# Side-chain swaps in a minibinder against a DUF5615 domain-containing protein

The surface that the binder covers on its target, a DUF5615 domain-containing protein from Saprospirales, consists mainly of one face of a helix and the loop leading into it. It presents a mixture of nonpolar, polar and charged side chains.

Target sequence: MILADENLNFKFVQSLRDEGYPVTTIQDKQLQGISDQMVIEVAQHQSAVVLTEDKDFGELVYAHNLQDTTIIFLRYRKPELEITNKLLLQVVKDYYLKPGKRFITIARGFIRVNEL

The binder is a 65-residue miniprotein with two helices.

Starting sequence: QSREEIIKALQRIKKRLTNKLDKLDKIIKEMKKQGASEEAIKKLEDEKRKIQKILFKVIIKLLNM

Co-folded model of the target and the binder:
Amino acid sequence: MILADENLNFKFVQSLRDEGYPVTTIQDKQLQGISDQMVIEVAQHQSAVVLTEDKDFGELVYAHNLQDTTIIFLRYRKPELEITNKLLLQVVKDYYLKPGKRFITIARGFIRVNEL
Amino acid sequence: QSREEIIKALQRIKKRLTNKLDKLDKIIKEMKKQGASEEAIKKLEDEKRKIQKILFKVIIKLLNM
């Protein structure tokens, strides 16, 4: 399962669903308003990958040692939406079923993978 | 009770618990600002943790439905 946080551009959700990935959004389950820490804890329990545009998730993983969850963090500007989406599809194809936990950053046309 | 009614009931509980946590966070923040005792703050933080545990179970149930 991919768990998309409430701030995610819906284009990414739709694109992943079109490729057949099981994407659940915070809005699909009416979970708006739960804390970022709760999102990570729930994702860990569900063996889900978190997909987010919120940089605060990096702080939770590294500063608060919540390292048992794969997180894909997107940072992009509006003209970069299409390239970001293409890189997201590649990242999910490469890592969604891969053993291990990672903090993956897709930023301004680049991918960085940090093993957790 | 139908699956849909159970989902709606769980969503109402989730909303109530989330609102309670938001209120507790605001109260705790204000108490810290005004220098309230560590004991008084700890009591509210303990209540918050109890509510978070219940909310976690509700969220897991919603996700699995």
């Amino acid at each position: 399962m991919i768990l998309a946080d409430e701030n995610l551009n819906f284009k990414f959700v739709q694109s992943l669903r079109d490729e057949g990935y099981p994407v659940t959004t915070i809005q699909d389950k009416q979970l708006q308003g739960i804390s970022d820490q709760m999102v990570i804890e729930v994702a860990q329990h569900q063996s889900a990958v978190v997909l987010t545009e919120d940089k605060d998730f990096g702080e939770l993983v590294y500063a608060h040692n919540l390292q048992d969850t794969t997180i894909i963090f997107l940072r992009y500007r509006k003209p970069e939406l299409e390239i970001t989406n293409k890189l997201l599809l590649q990242v999910v194809k490469d890592y969604y079923l891969k053993p291990g936990k990672r903090f993956i950053t897709i930023a301004r046309g680049f991918i960085r993978v940090n093993e957790l | 009770q139908s699956r849909e009614e159970i989902i709606k009931a769980l969503q109402r509980i989730k909303k109530r618990l989330t609102n309670k946590l938001d209120k507790l966070d605001k109260i705790i923040k204000e108490m810290k600002k005004q220098g309230a005792s560590e004991e008084a703050i700890k009591k509210l933080e303990d209540e918050k943790r109890k509510i978070q545990k219940i909310l976690f179970k509700v969220i897991i149930k919603l996700l699995n439905m």

All structures and outcomes described here are computed predictions, and none comes from an experiment. Each candidate carries one or more swaps and is compared with the working design, the best design up to that point. Swaps always refer to binder residues, and target residues are identified as such.

## 1. L63S

L63S is predicted to impair binding. It replaces a leucine near the end of binder helix 2 with a small polar residue. Neither the starting design nor this candidate can be placed reliably on the target, so no contact accounts for the difference. The starting sequence remains the working design.

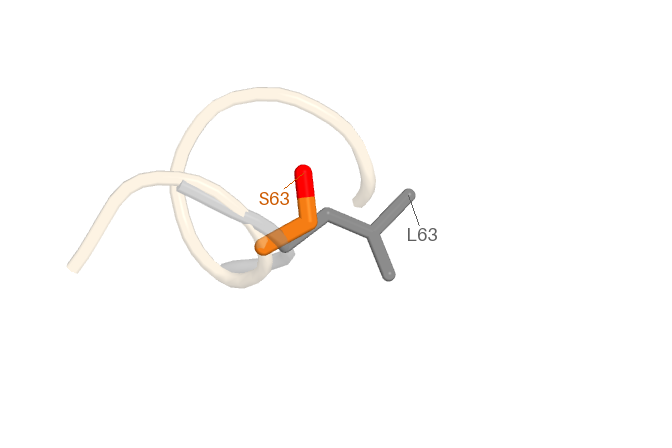
L63S is shown with the old binder laid onto the new pose, the old side chain gray and the new one orange; target residues, blue in close-ups, are too distant to be drawn. Here and below, any dashes link polar atoms that lie close in one sampled model; the text counts only contacts that most of the models share.

## 2. L55K

With L55K, the modelled interaction gets weaker. A nonpolar side chain in helix 2 becomes flexible and positively charged. Lysine is generally costly to bury, but the binder's placement is uncertain before and after, so that explanation cannot be checked. L55 is retained.

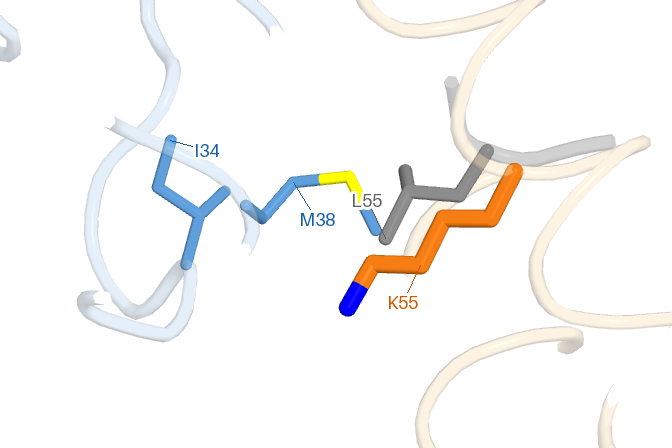
L55K is shown with target I34 and M38.

## 3. T18D+F56H+N64L

The predicted effect of T18D+F56H+N64L is negative. Helix 1 gains an acid, while helix 2 receives a more polar ring and trades an amide for leucine. No dependable pose exists for either design, and the loss cannot be assigned to any one swap. None is carried forward.

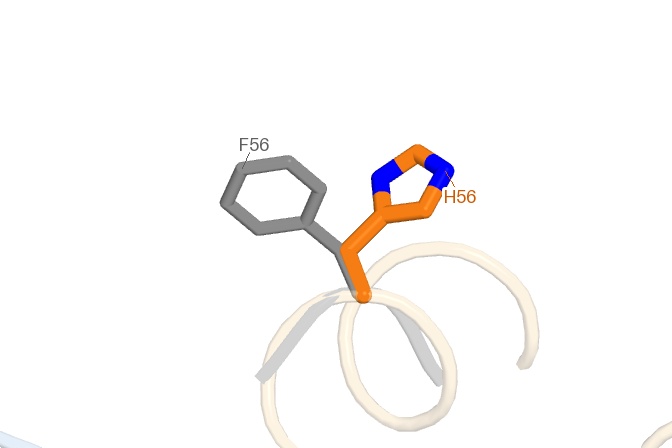
F56H is shown with the old binder laid onto the new pose and no target residue near enough to draw.

## 4. Q11V+K14Y+L62E

The Q11V+K14Y+L62E candidate is predicted to bind more weakly. Helix 1 becomes more hydrophobic, and removing a lysine while adding a glutamate lowers the binder's net positive charge. The docking remains unresolved, leaving it unclear which change matters. The working design is unchanged.

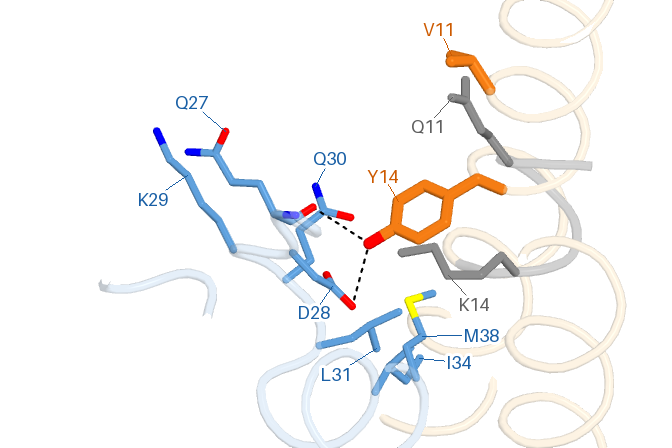
K14Y and Q11V are shown with target Q27, D28, K29, Q30, L31, I34 and M38.

## 5. T18W

T18W is predicted to weaken binding. It substitutes a large indole ring for the compact threonine in helix 1. The added bulk may be unfavorable, although neither design has contacts reliable enough to support that inference. The swap is dropped.

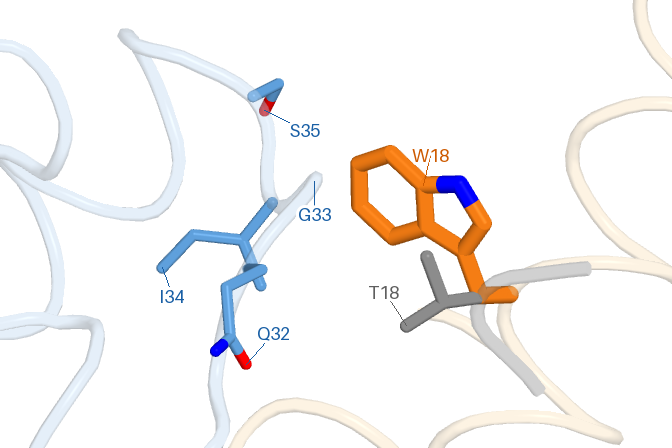
T18W is shown with target Q32, G33, I34 and S35.

## 6. Q52I

For Q52I, the predicted effect is negative. A flexible amide in helix 2 gives way to a branched hydrocarbon. Extra hydrophobicity at this position does not settle the binder onto the target, and the cause of the decline is unexplained. Q52 stays.

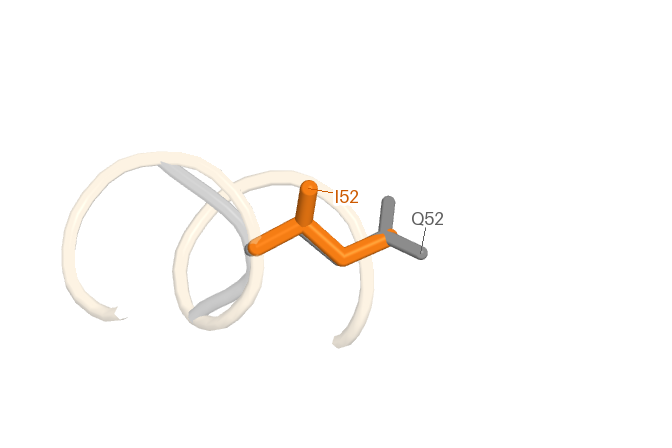
Q52I is shown with the old binder laid onto the new pose and no target residue within drawing range.

## 7. F56T+I60L+L62A

Together, F56T+I60L+L62A are predicted to impair binding. F56T and L62A strip nonpolar bulk from helix 2, whereas I60L changes only the branching. Less surface available for packing is a plausible cause, but both poses are uncertain and the swaps are not separated. The candidate is set aside.

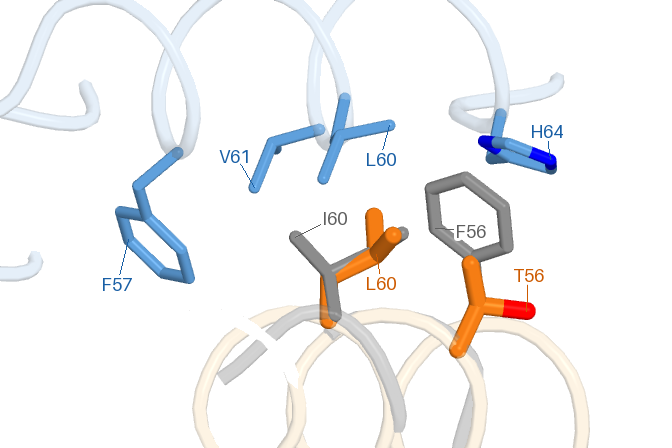
I60L and F56T are shown with the target's F57, L60, V61 and H64, with the old binder laid onto the new pose.

## 8. L55I

L55I leaves predicted binding about the same. Isoleucine preserves the size and nonpolar character of leucine, which may explain why it is tolerated where lysine is not. The binder still lacks a well-defined position, and the starting sequence continues as the working design.

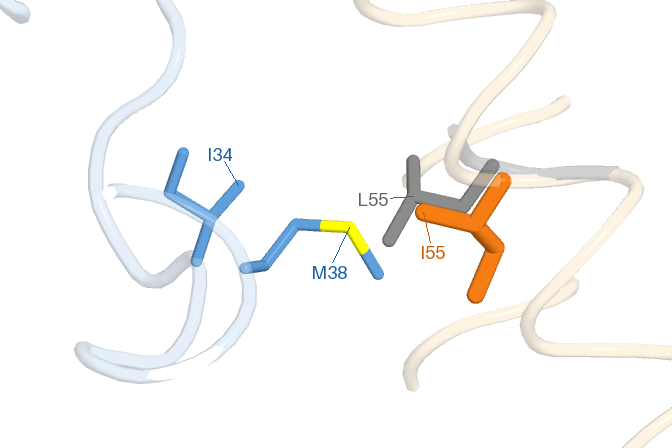
L55I is shown with target I34 and M38.

## 9. T18V

T18V is predicted to strengthen binding greatly. The binder now adopts a well-defined pose, in which V18 in helix 1 rests against G33 in the target loop.

Valine has nearly the shape of threonine, with a methyl group in place of the hydroxyl. Because glycine has no side chain, a compact nonpolar group can approach the target backbone closely without the cost of burying a hydroxyl. This reading also fits the poorer predictions for bulky tryptophan and for the combination containing charged aspartate. It remains an inference, since T18 has no reliable contacts for comparison. The candidate becomes the working design.

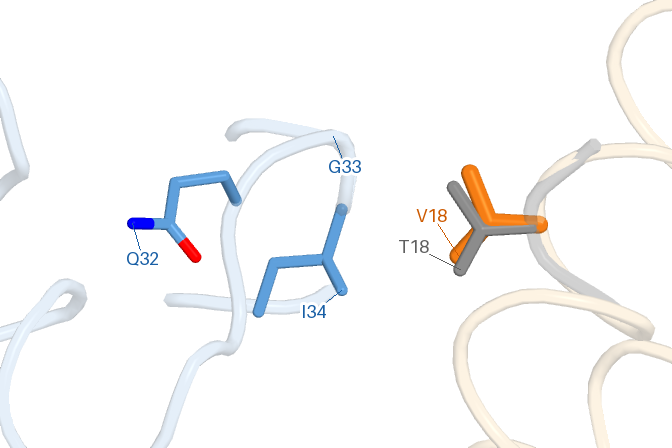
T18V is shown with target Q32, G33 and I34.

## 10. Q11E+I59W+N64L

With Q11E+I59W+N64L, the modelled interaction gets much weaker. In the working design, Q11 lies against target Q30, I59 sits among target L31, I34, M38 and V42, and N64 forms a hydrogen bond with target Q46. The candidate loses its defined pose.

Tryptophan may be too large for the hydrophobic cluster, leucine cannot make the side-chain hydrogen bond, and glutamate brings a charge to the interface. Any of these could contribute, and all three swaps are discarded.

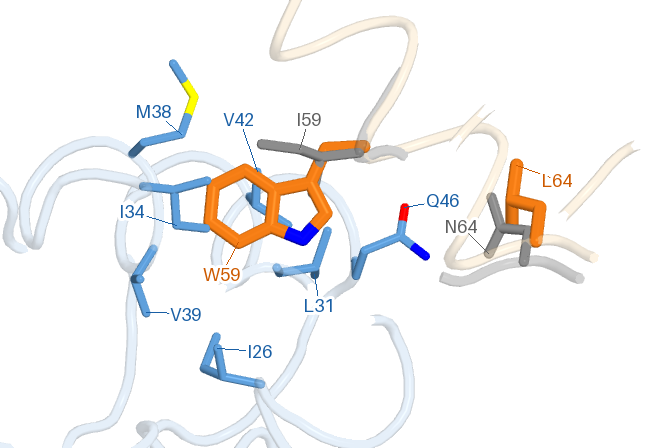
I59W and N64L are shown with target I26, L31, I34, M38, V39, V42 and Q46, with the candidate laid onto the earlier design's pose.

## 11. F56L

F56L is predicted to weaken binding. F56 lies along the target helix, touching M38, E41, V42 and H45. Leucine keeps these contacts except the one with H45.

The rest of the interface also shifts. Binder R49 gains a salt bridge with target E41, binder Q52 settles against target M38, and binder L63 reaches target K29. Meanwhile, binder K14, V18 and I60 lose their packing with target L31, G33 and V42, respectively. The new contacts apparently do not offset the losses, suggesting that the broad aromatic ring helps seat both binder helices. F56 is kept.

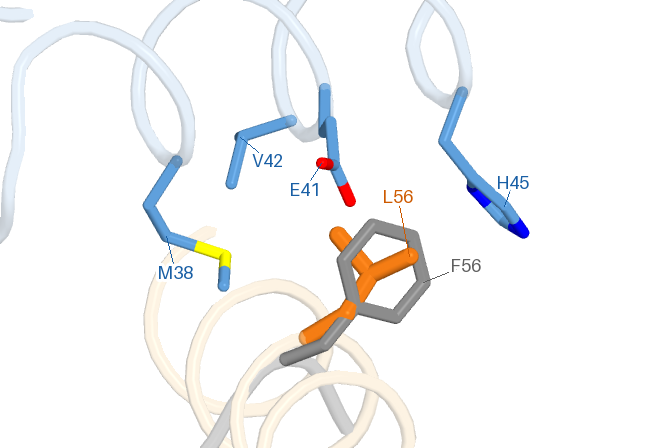
F56L is shown with target M38, E41, V42 and H45.

## 12. I60F

The I60F candidate is predicted to bind far more weakly. I60 fits against target V42, H45 and Q46, whereas with phenylalanine the binder can no longer be placed reliably. A larger, rigid ring probably cannot fit against this stretch of helix, particularly with binder F56 already touching target V42 and H45. The working design retains I60.

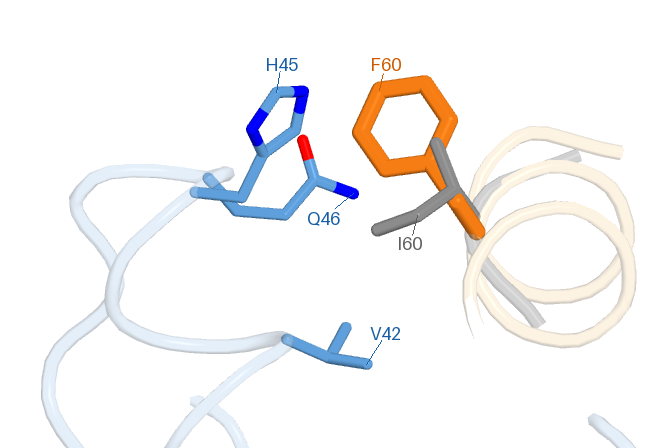
I60F is shown with target V42, H45 and Q46.

## 13. L55W

The predicted effect of L55W is strongly negative. L55 leans on target M38, and the pose becomes uncertain once tryptophan replaces it. The position appears to suit a medium-sized aliphatic side chain. The neutral result with isoleucine and the decline with lysine agree, although both come from a background without a settled pose. The swap is not adopted.

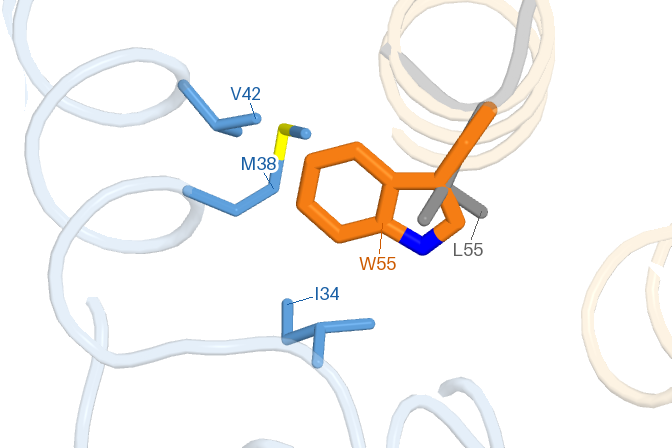
L55W is shown with target I34, M38 and V42, with the candidate laid onto the earlier design's pose.

## 14. I59M

I59M is predicted to impair binding severely. Isoleucine contacts target L31, I34, M38 and V42, but no dependable arrangement emerges with methionine. Both residues are nonpolar and similar in volume, so shape is the likely issue. The longer, unbranched methionine may project too far into the cluster, and it has more flexibility to lose on burial. The working design is unchanged.

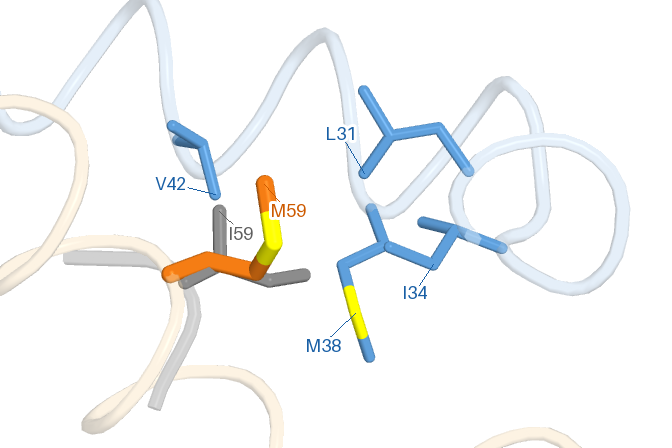
I59M is shown with target L31, I34, M38 and V42.

## 15. I59V

I59V is predicted to improve binding. Valine keeps the contacts with target L31, I34 and V42 but no longer reaches target M38. Nearby, binder L62 gains a contact with target L31.

Valine retains the branching of isoleucine at the beta carbon and is one carbon smaller, which may let helix 2 sit more snugly against the target. Limited room would also explain the losses with methionine and with the combination containing tryptophan. I59V joins T18V in the working design.

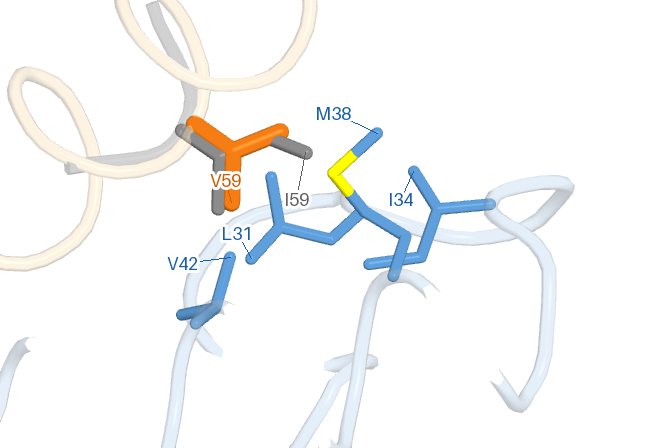
I59V is shown with target L31, I34, M38 and V42.

## 16. Q1P+Q11T+Q52N

With Q1P+Q11T+Q52N, the modelled interaction gets stronger. Position 1 makes no persistent target contact as either residue. T11 stays against target Q30 but lacks the hydrogen bond from Q11 to the backbone of target K29. N52 rests on target M38, which Q52 only grazes, and binder L63 gains a contact with target K29.

Shorter polar side chains at positions 11 and 52 may permit a closer fit that outweighs the lost hydrogen bond. No swap is tested alone, so the gain belongs to the set. All three enter the working design.

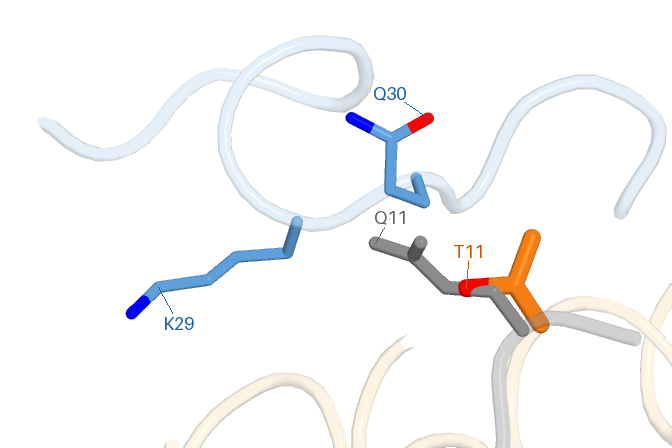
Q11T is shown with target K29 and Q30.

## 17. K26R

K26R has essentially no effect on predicted binding. Neither lysine nor arginine at this helix 1 position engages the target consistently. The swap also preserves the positive charge, so there is little reason for the interface to respond. The working design keeps K26.

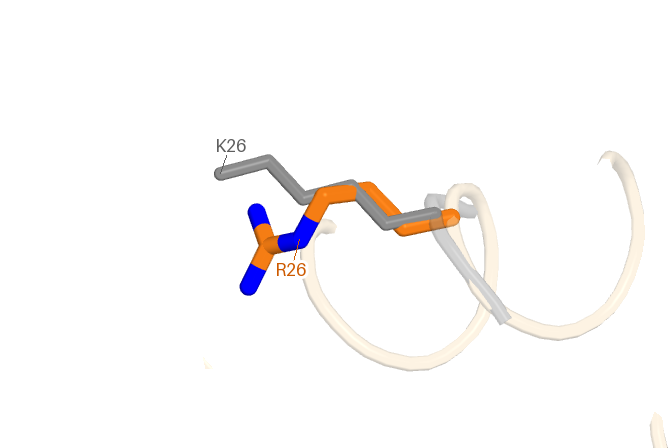
K26R is shown with no target residue close enough to draw.

## 18. L63E

L63E is predicted to weaken binding sharply. L63 nestles against target K29, L31 and V42, and the glutamate candidate has no reliable pose. Although glutamate could in principle pair with the lysine, the cost of placing a charge beside leucine and valine probably dominates. The earlier decline with serine is also consistent with a need for nonpolar bulk here. The swap is rejected.

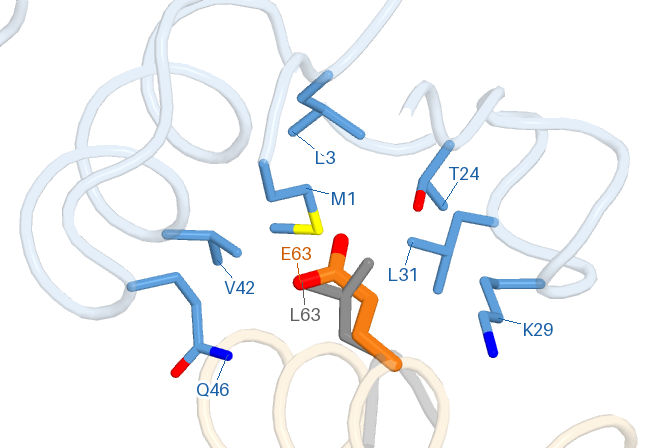
L63E is shown with target M1, L3, T24, K29, L31, V42 and Q46, with the candidate laid onto the earlier design's pose.

## Final design

The best design overall is candidate 16, which differs from the start by Q1P+Q11T+T18V+Q52N+I59V. It is predicted to bind far more tightly than the starting design, and its interface is modelled with confidence.

Final sequence: PSREEIIKALTRIKKRLVNKLDKLDKIIKEMKKQGASEEAIKKLEDEKRKINKILFKVVIKLLNM

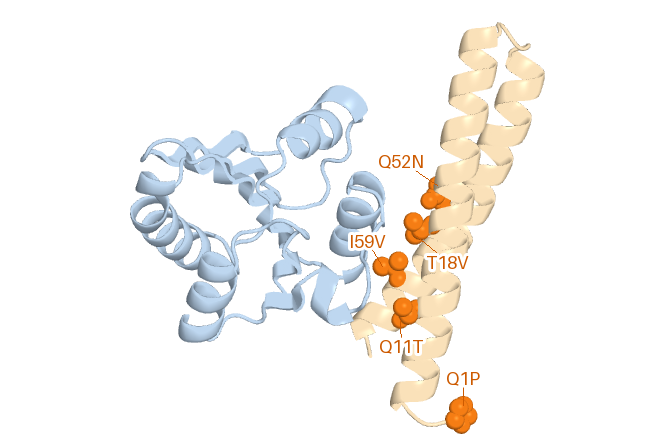
The whole final complex is shown with the target pale blue, the binder pale orange and the side chains that differ from the start as orange spheres.

## What the target wants from a binder

Against the target loop, the predictions favor a compact nonpolar residue at binder position 18, where valine meets target G33 and gives the largest modelled gain. Binder T11 contacts target Q30. Binder K14 lies on target L31 and hydrogen-bonds to the backbone of target Q30 and Q32.

On binder helix 2, the predictions favor a hydrophobic face with closely matched side-chain sizes. Position 59 prefers a small, branched valine among target L31, I34 and V42. Position 56 prefers phenylalanine, which spans the target helix from M38 to H45. Medium aliphatic residues suit position 55 beside target M38, position 60 beside target V42, H45 and Q46, and position 63 beside target K29, L31 and V42. Binder N52, L62 and N64 border this face, meeting target M38, L31 and Q46, respectively, although their individual contributions are not isolated.

The predictions disfavor large rings at positions 18, 55 and 60, a longer side chain at 59, leucine in place of the ring at 56, and charged residues at 55 and 63. On this surface, predicted binding appears to depend more on the fit of nonpolar side chains than on their total bulk.